The target was a sulfurase from Bacteroidota, or possibly one domain of it: MMPPLHSRLLETSFQGSAQVHDLIEKPSVGIHARRESVVVTADRGFSGDHAQKDWWKGARVPGREVTAISLEVATTLNVDPCIIGDNLITTGIDLKSLNPGDELHIGSVRLKRSEKDHRPCETFARRVSQEAMLAVRETGTRGALFYVVAGGSLSVGDSITVVRE

The starting design was a helical minibinder of 72 residues: GEEKARETLEIHVRAWNEGRAKDDDAMVKILKKLTVEELKIAGALFAKIGGKMMVHFLSLIAEVIEEIEERQ

Folding the sequences together gives this model.
């Protein structure tokens, strides 16, 4: 008998060194594409993501330029992280432990944890399940949102260094 | 219309300025009463305010708009 999803999310462990597991671009609404590498810029996040041209000046909303979820959480949810639609899929780091202002350093790329929490929404529930949405909300395991402080290239397998503010 | 977007902005600004614990679900429920056009107007108004308030509420507006557009 499996424990409830809520408990399994709380018991998720993040073993090994922090690394980029997957990189997902969102070239249009509802379309998610895996990449081996991406270019990250300060104003757009992943350069292949669609822009919010109609109302946000052809750019990303500030503080959401790059979004992330851990592979360990996606695995506990039994879902392919590409379906979820976050940009950066990590291993070996508990994203819940990041405070606003903390940074992820990945080669030349610097991502700063936004002051806004990454909240699960109805879109997440539709893509994964209502049960998953409620569980990640209650456990705080949905992921994290980032500003881009310094751009550059990311590749699958790149090491991630956490730099505390 | 524009009037409803302004009233919605006033509700969110008041909640922010009065220092009440932020309740994202309650704020999102209010935003969901708006059309996409009204949400864009509210977003432009929050962008003029700037700062942490802008970041917070634009993030919620973006989520609501994306949800509406994905249902299409």
């Amino acid at each position: 008998m499996m424990p409830p999803l809520h408990s399994r999310l709380l018991e998720t462990s993040f073993q090994g060194s922090a690394q980029v597991h997957d990189l997902i671009e969102k070239p249009s609404v509802g379309i998610h594409a895996r990449r081996e590498s991406v270019v990250v810029t300060a104003d757009r996040g992943f350069s292949g993501d669609h822009a919010q041209k109609d109302w946000w000046k052809g750019a990303r909303v500030p503080g959401r330029e790059v979004t992330a979820i851990s592979l360990e959480v996606a695995t506990t949810l039994n879902v392919d992280p590409c379906i979820i639609g976050d940009n950066l899929i990590t291993t070996g780091i508990d994203l819940k432990s990041l405070n606003p202002g903390d940074e992820l350093h990945i080669g030349s790329v610097r991502l700063k944890r936004s002051e806004k929490d990454h909240r699960p929404c109805e879109t997440f529930a539709r893509r994964v399940s209502q049960e998953a949405m409620l569980a990640v909300r209650e456990t705080g395991t949905r992921g994290a949102l980032f500003y881009v402080v310094a751009g550059g290239s990311l590749s699958v397998g790149d090491s991630i260094t956490v730099v505390r503010e | 219309g524009e009037e409803k977007a302004r009233e919605t902005l006033e509700i969110h600004v008041r909640a922010w300025n009065e220092g009440r614990a932020k309740d994202d679900d309650a704020m999102v429920k209010i935003l969901k009463k708006l059309t996409v056009e009204e949400l864009k107007i509210a977003g432009a108004l929050f962008a003029k305010i700037g700062g942490k308030m802008m970041v917070h509420f634009l993030s919620l507006i973006a989520e609501v708009i994306e949800e509406i557009e994905e249902r299409q």

The site combined an aromatic loop surface, formed by the target's Trp55, Trp56 and Pro62, with a largely basic stretch that included Arg64, Lys116, Arg119, Arg126, Arg127 and Arg137, interrupted by the acidic Glu122. The binder laid its fourth helix across both, with helix 3 beside the tryptophans and helix 2 beside the charged residues. All structures and outcomes here were computed, with a model judging each interface, and none was measured. Each trial was compared with the parent sequence, meaning the best design up to that point.

The first trial, E63F, left the binder much less likely to bind, by the model. Glu63, on the binder's helix 4, had formed salt bridges with the target's Arg64 and Arg119. With phenylalanine there, the model could not place the binder reliably. A bulky neutral ring cannot balance two arginines, so the lost charge pairing was a plausible cause.

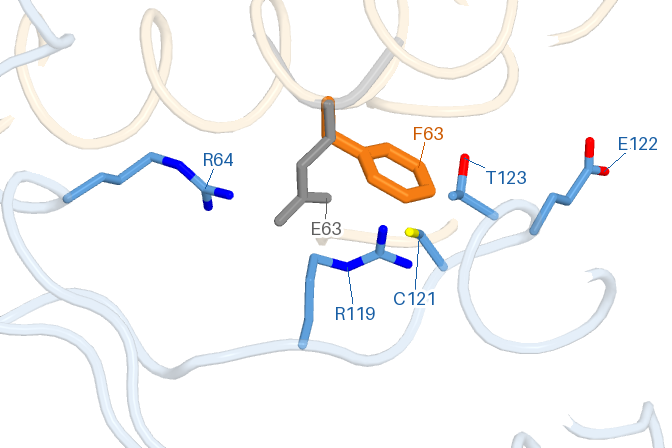
E63F laid onto the parent's pose near the target's Arg64, Arg119 and Glu122, with the old side chain gray, the new one orange and target residues blue. Throughout, dashed lines are the polar contacts of just the one model drawn; some don't hold up in repeat predictions, and the text doesn't count them.

Trial 2 made L9A/M54R, and predicted binding fell steeply. The binder's Leu9, in helix 1, had no steady target contact, while its Met54, in helix 4, only grazed the target's Trp56 and Pro62. No dependable pose emerged. Arginine may have been a poor match for that nonpolar surface, but the two edits were not tested separately.

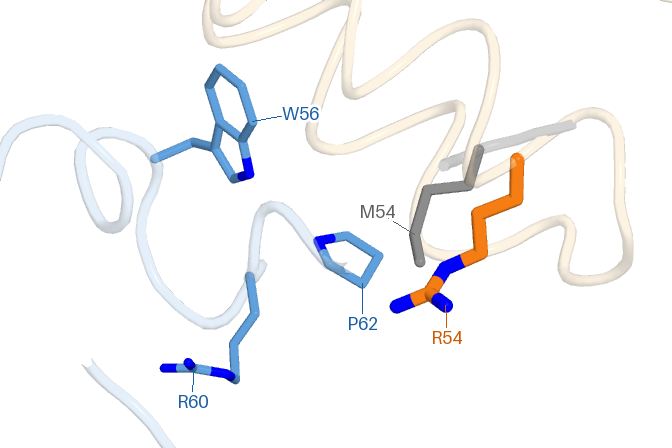
M54R beside the target's Trp56, Arg60 and Pro62.

I11E, in trial 3, was less likely to bind in the model's view. Ile11 sat in the binder's helix 1 without any lasting target contact, yet the variant's placement became uncertain. The contacts did not explain this result.

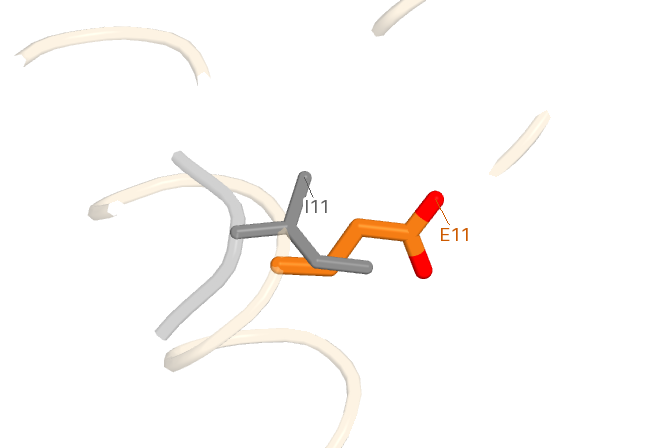
I11E, with no target residue close enough to be drawn.

Trial 4 combined V55A/L58H/R71L, which the model judged far less likely to bind. Along the binder's helix 4, Val55 had rested against the target's Pro62, Leu58 had met Trp56, and Arg71 had paired with Glu122, though close to the like charge of Arg126. The edits shrank one nonpolar contact, made another more polar and removed a salt bridge. Any of these could have contributed to the lack of a settled pose.

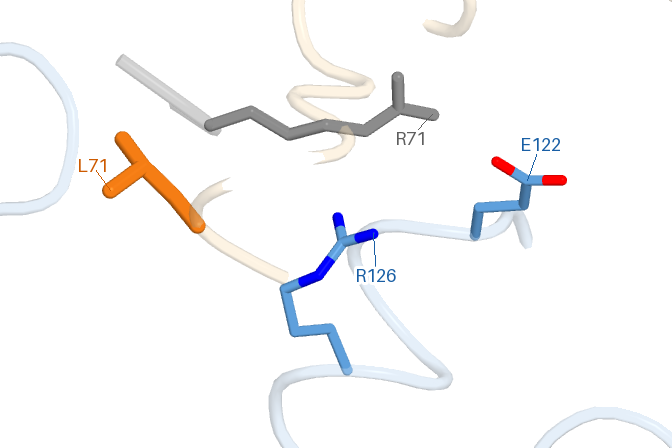
R71L laid onto the parent's pose near the target's Glu122 and Arg126.

With D25E/E70A in trial 5, the modelled chance of binding dropped sharply. Asp25, in the binder's helix 2, had bridged the target's Arg119 and Arg137. The binder's Glu70 had paired with Arg127, touched Val29 and hydrogen-bonded to the Gly30 backbone. The variant had no trustworthy pose. Alanine could not replace those polar bonds, and the longer acid at 25 may have fitted poorly, but their effects could not be separated.

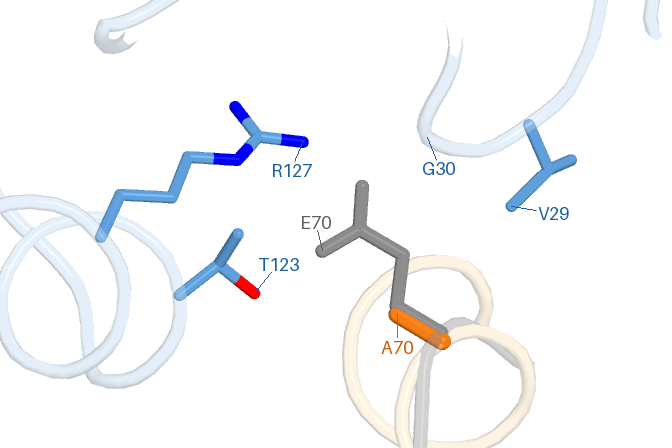
E70A laid onto the parent's pose near the target's Val29, Gly30 and Arg127.

Trial 6, E2L/V28I/E67D, came out less likely to bind, by the model. Binder position 2 stayed clear of the target, and position 28 still only brushed Arg119. The shorter Asp67 gained a hydrogen bond to the target's Thr123 and a salt bridge with Arg126, but it lost Glu67's packing against Glu122 while remaining near that negative charge. The binder's Asp24 also stopped packing against Arg119. New polar bonds were evidently not enough to improve this combination.

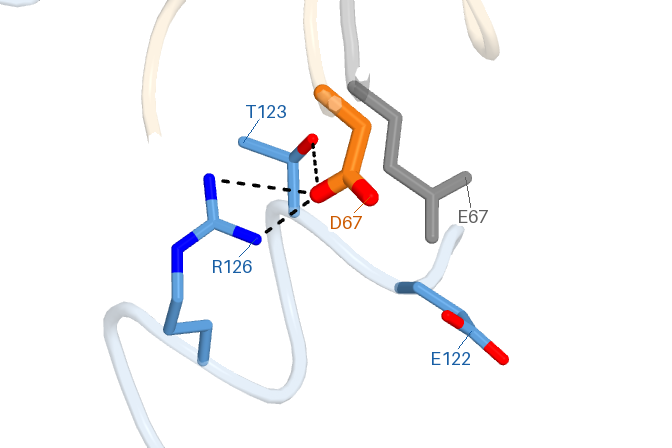
E67D among the target's Glu122, Thr123 and Arg126.

In trial 7, E66G made predicted binding much less likely. The binder's Glu66 had only lightly touched the target's Arg127, but without it the model found no convincing arrangement. An acid near that arginine may have mattered more than the light contact suggested, and glycine also tends to destabilize a helix.

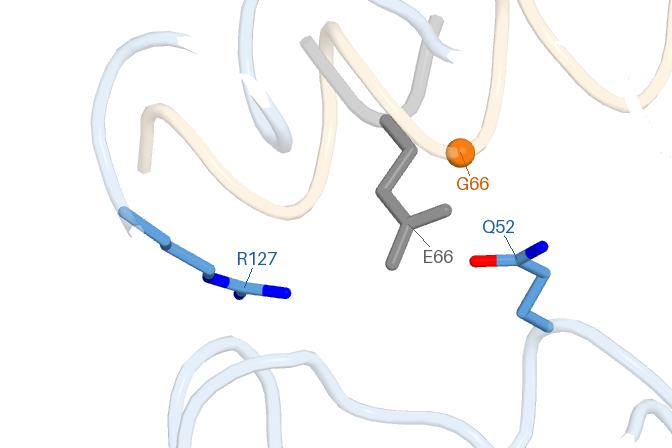
E66G near the target's Gln52 and Arg127.

Trial 8 introduced D25N/A47L/L58F, and the model rated binding far less likely. Asparagine removed the charge with which the binder's Asp25 had engaged the target's Arg119 and Arg137. The binder's Ala47 and Leu58 had both lain against Trp56, and both grew larger. With no reliable pose to inspect, crowding at the tryptophan and loss of the salt bridges were each possible explanations.

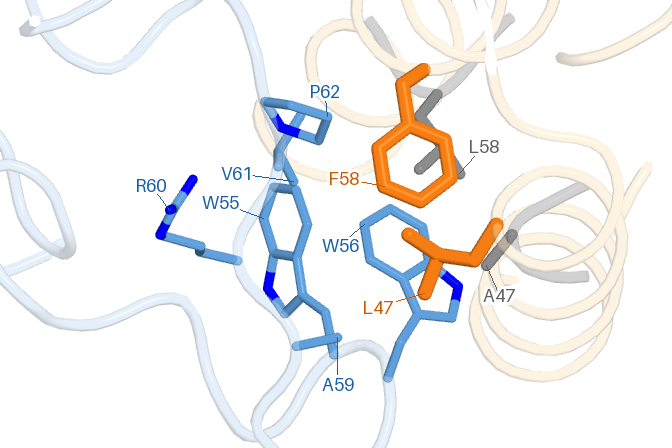
L58F and A47L around the target's Trp55, Trp56, Val61 and Pro62.

I11E/I30L/A44E, in trial 9, was more likely to bind, by the model. Binder positions 11 and 30 made no steady target contact before or after, and the new Glu44, in helix 3, just reached the target's Trp56. So small a change at the interface hardly explained the gain. Since I11E alone had been unfavorable, the other edits or the combination presumably made the difference. All three were carried into the new parent sequence.

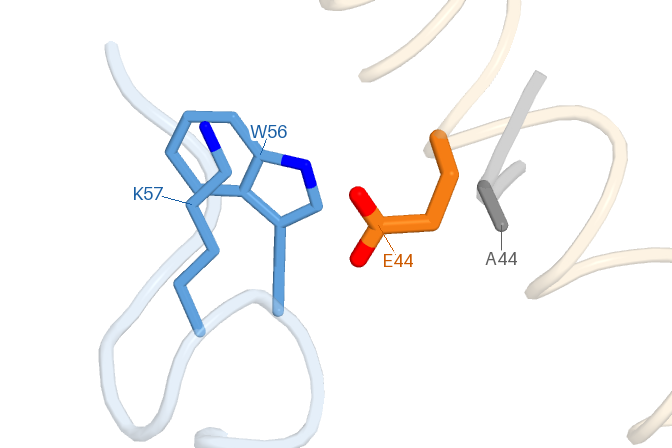
A44E beside the target's Trp56 and Lys57.

Trial 10 added H12L, which raised the predicted likelihood of binding. Neither histidine nor leucine at this helix 1 position held a contact with the target, but the binder's Leu58 shifted from the target's Trp56 to Trp55. Leucine favors helices and may have altered the binder's internal packing, an indirect effect that the contacts could not establish. H12L joined the parent sequence.

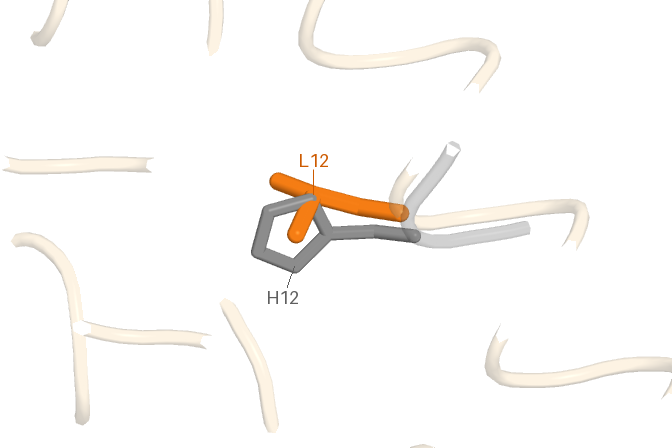
H12L, with no target residue near enough to appear.

For K52N/E63Y, trial 11, binding became much less likely in the model. The binder's Lys52 had skimmed the target's Glu115, while Glu63 had formed a salt bridge with Arg64 and nestled against it and Cys121. The model could not settle on a pose for the variant. K52N may have contributed, but the result echoed E63F, again suggesting that an aromatic ring could not stand in for this acid.

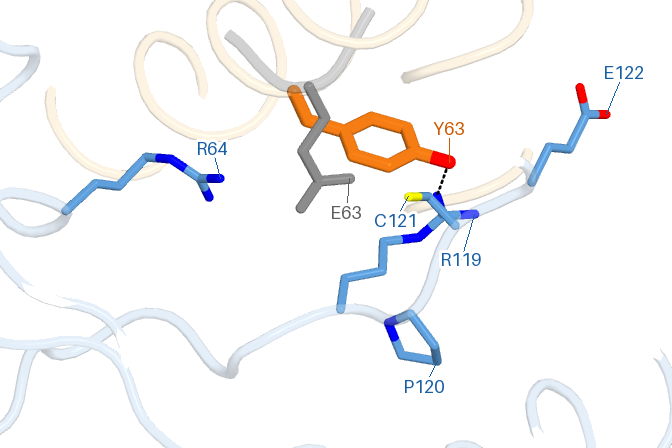
E63Y near the target's Arg64, Arg119 and Cys121.

Trial 12 made L60F/E69R, with a large fall in predicted binding. The binder's Phe60 kept the leucine's contact with the target's Lys116 and also reached Arg119. Arg69 hydrogen-bonded to the backbone of the target's Gln52, where Glu69 had only grazed that residue and Val29. Meanwhile, the binder's Leu58 moved back to Trp56 and left Trp55 and Pro62. That rearrangement, or swapping an acid for a base near a basic surface, may have outweighed the added contacts.

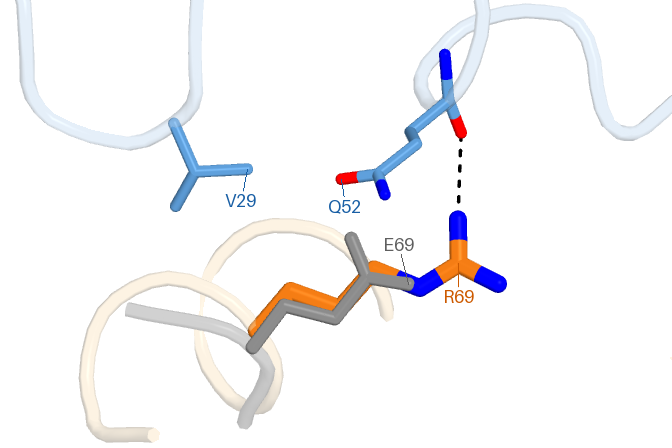
E69R beside the target's Val29 and Gln52.

The model found L9A/I65V, trial 13, more likely to bind. Binder position 9 still had no steady target contact. Ile65 had only brushed the target's Trp55 in the parent sequence, whereas the smaller Val65 sat against it, and the binder's Leu58 switched from Trp55 to Trp56. Valine may have let helix 4 seat better across the two rings, although neither edit could take sole credit. Both were kept in the parent sequence. L9A's presence here also pointed toward M54R as the liability in trial 2, though the background had changed.

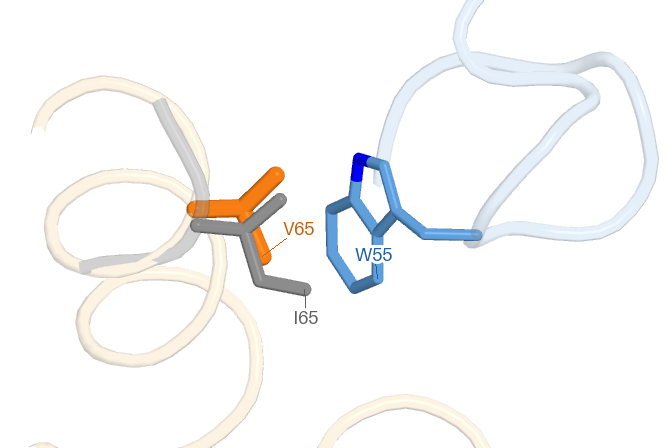
I65V next to the target's Trp55.

M54F, in trial 14, was far less likely to bind, by the model. The binder's Met54 had by then lain against the target's Pro62, and phenylalanine met Trp56 instead. Farther along helix 4, the salt bridges from Glu63 to the target's Arg64 and from Glu66 to Arg127 disappeared. The rigid ring may have nudged the helix out of position. Taken with M54R, this suggested a preference for a side chain both flexible and nonpolar.

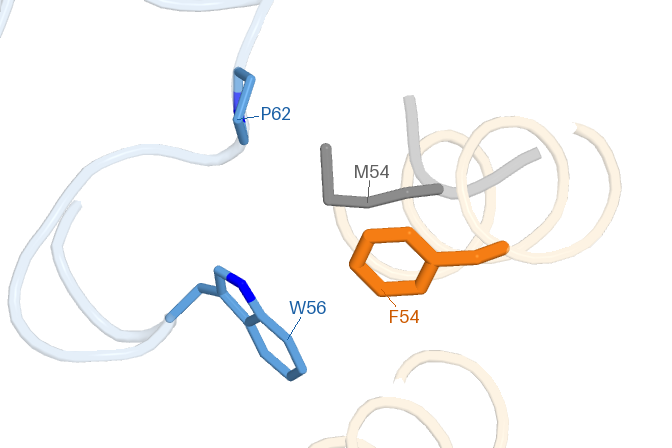
M54F beside the target's Trp56 and Pro62.

Trial 15 tested I61E/A62Q, and the modelled prospect of binding was much poorer. The binder's Ile61 and Ala62 had both rested on the target's Trp55. The variant adopted a different pose, in which Glu61 paired with the target's Lys116 and Arg119 and Gln62 hydrogen-bonded to the Pro120 backbone. Making this nonpolar patch polar probably cost the binder its seat on the tryptophan, and the new bonds did not compensate.

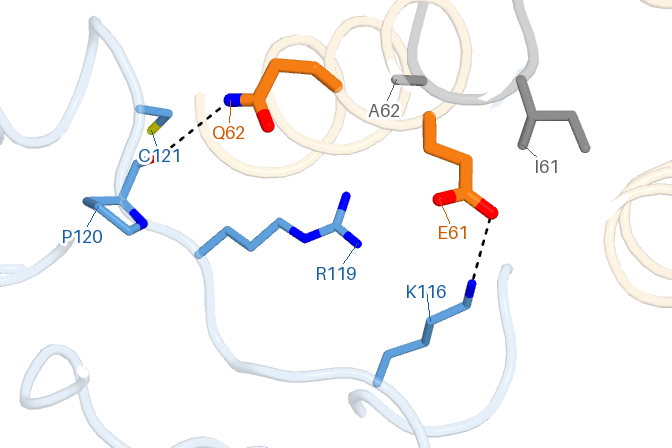
A62Q and I61E near the target's Lys116, Arg119 and Pro120, with the old binder laid onto the new pose.

Trial 16, E66L, left the design much less likely to bind in the prediction. In this parent sequence the binder's Glu66 had formed a full salt bridge with the target's Arg127, and the leucine variant could not be positioned with confidence. Leucine suits a helix well, so its sharing glycine's outcome pointed to the missing acid as the common cause.

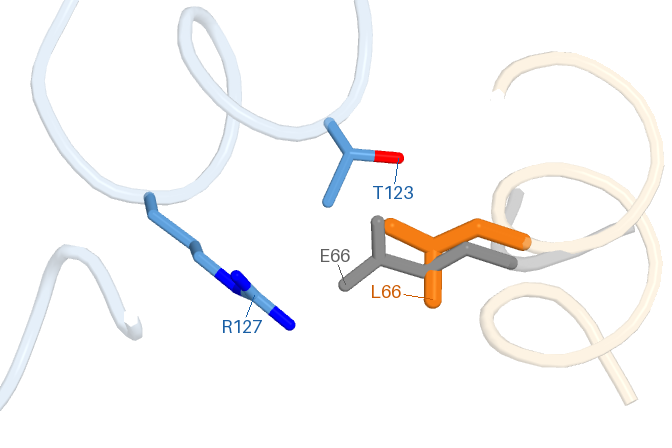
E66L near the target's Thr123 and Arg127.

The best design overall came from trial 13 and carried L9A/I11E/H12L/I30L/A44E/I65V: GEEKARETAEELVRAWNEGRAKDDDAMVKLLKKLTVEELKIAGELFAKIGGKMMVHFLSLIAEVVEEIEERQ

It had a confidently modelled interface and was far more likely than the start to bind, by the model. Of its six changed residues, only Val65 made substantial contact with the target.

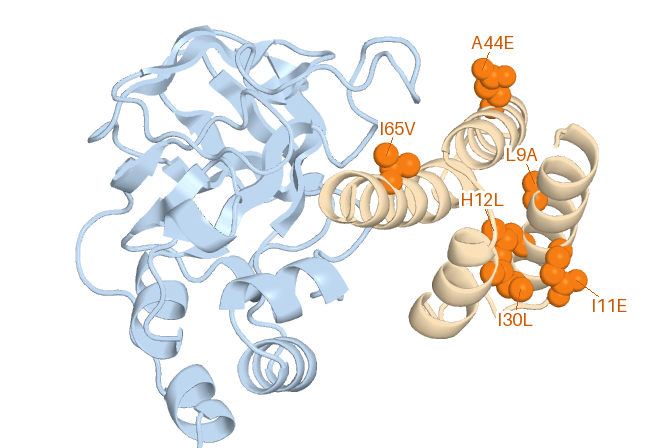
The final complex, with the target pale blue, the binder pale orange and the side chains that differ from the start shown as orange spheres.

The predictions favored a binder that met both parts of this site at once. Acids at binder positions 63 and 66, facing the target's Arg64, Arg119 and Arg127, had the clearest support from single edits. The binder's Asp24, Asp25 and Glu70 extended that pairing across the basic surface, while Lys32 and Arg71 answered the target's Glu122, though none of these was tested alone. Over the target's Trp55, Trp56 and Pro62, the model preferred small to medium nonpolar side chains, namely the binder's Ala47, Met54, Leu58, Ile61, Ala62 and Val65. The changes to avoid, by these predictions, were removing the acids, introducing aromatic rings along helix 4 and making the tryptophan-facing patch polar, even where new contacts appeared in return. With that interface preserved, edits at its edge or away from the target offered the most room for predicted gains.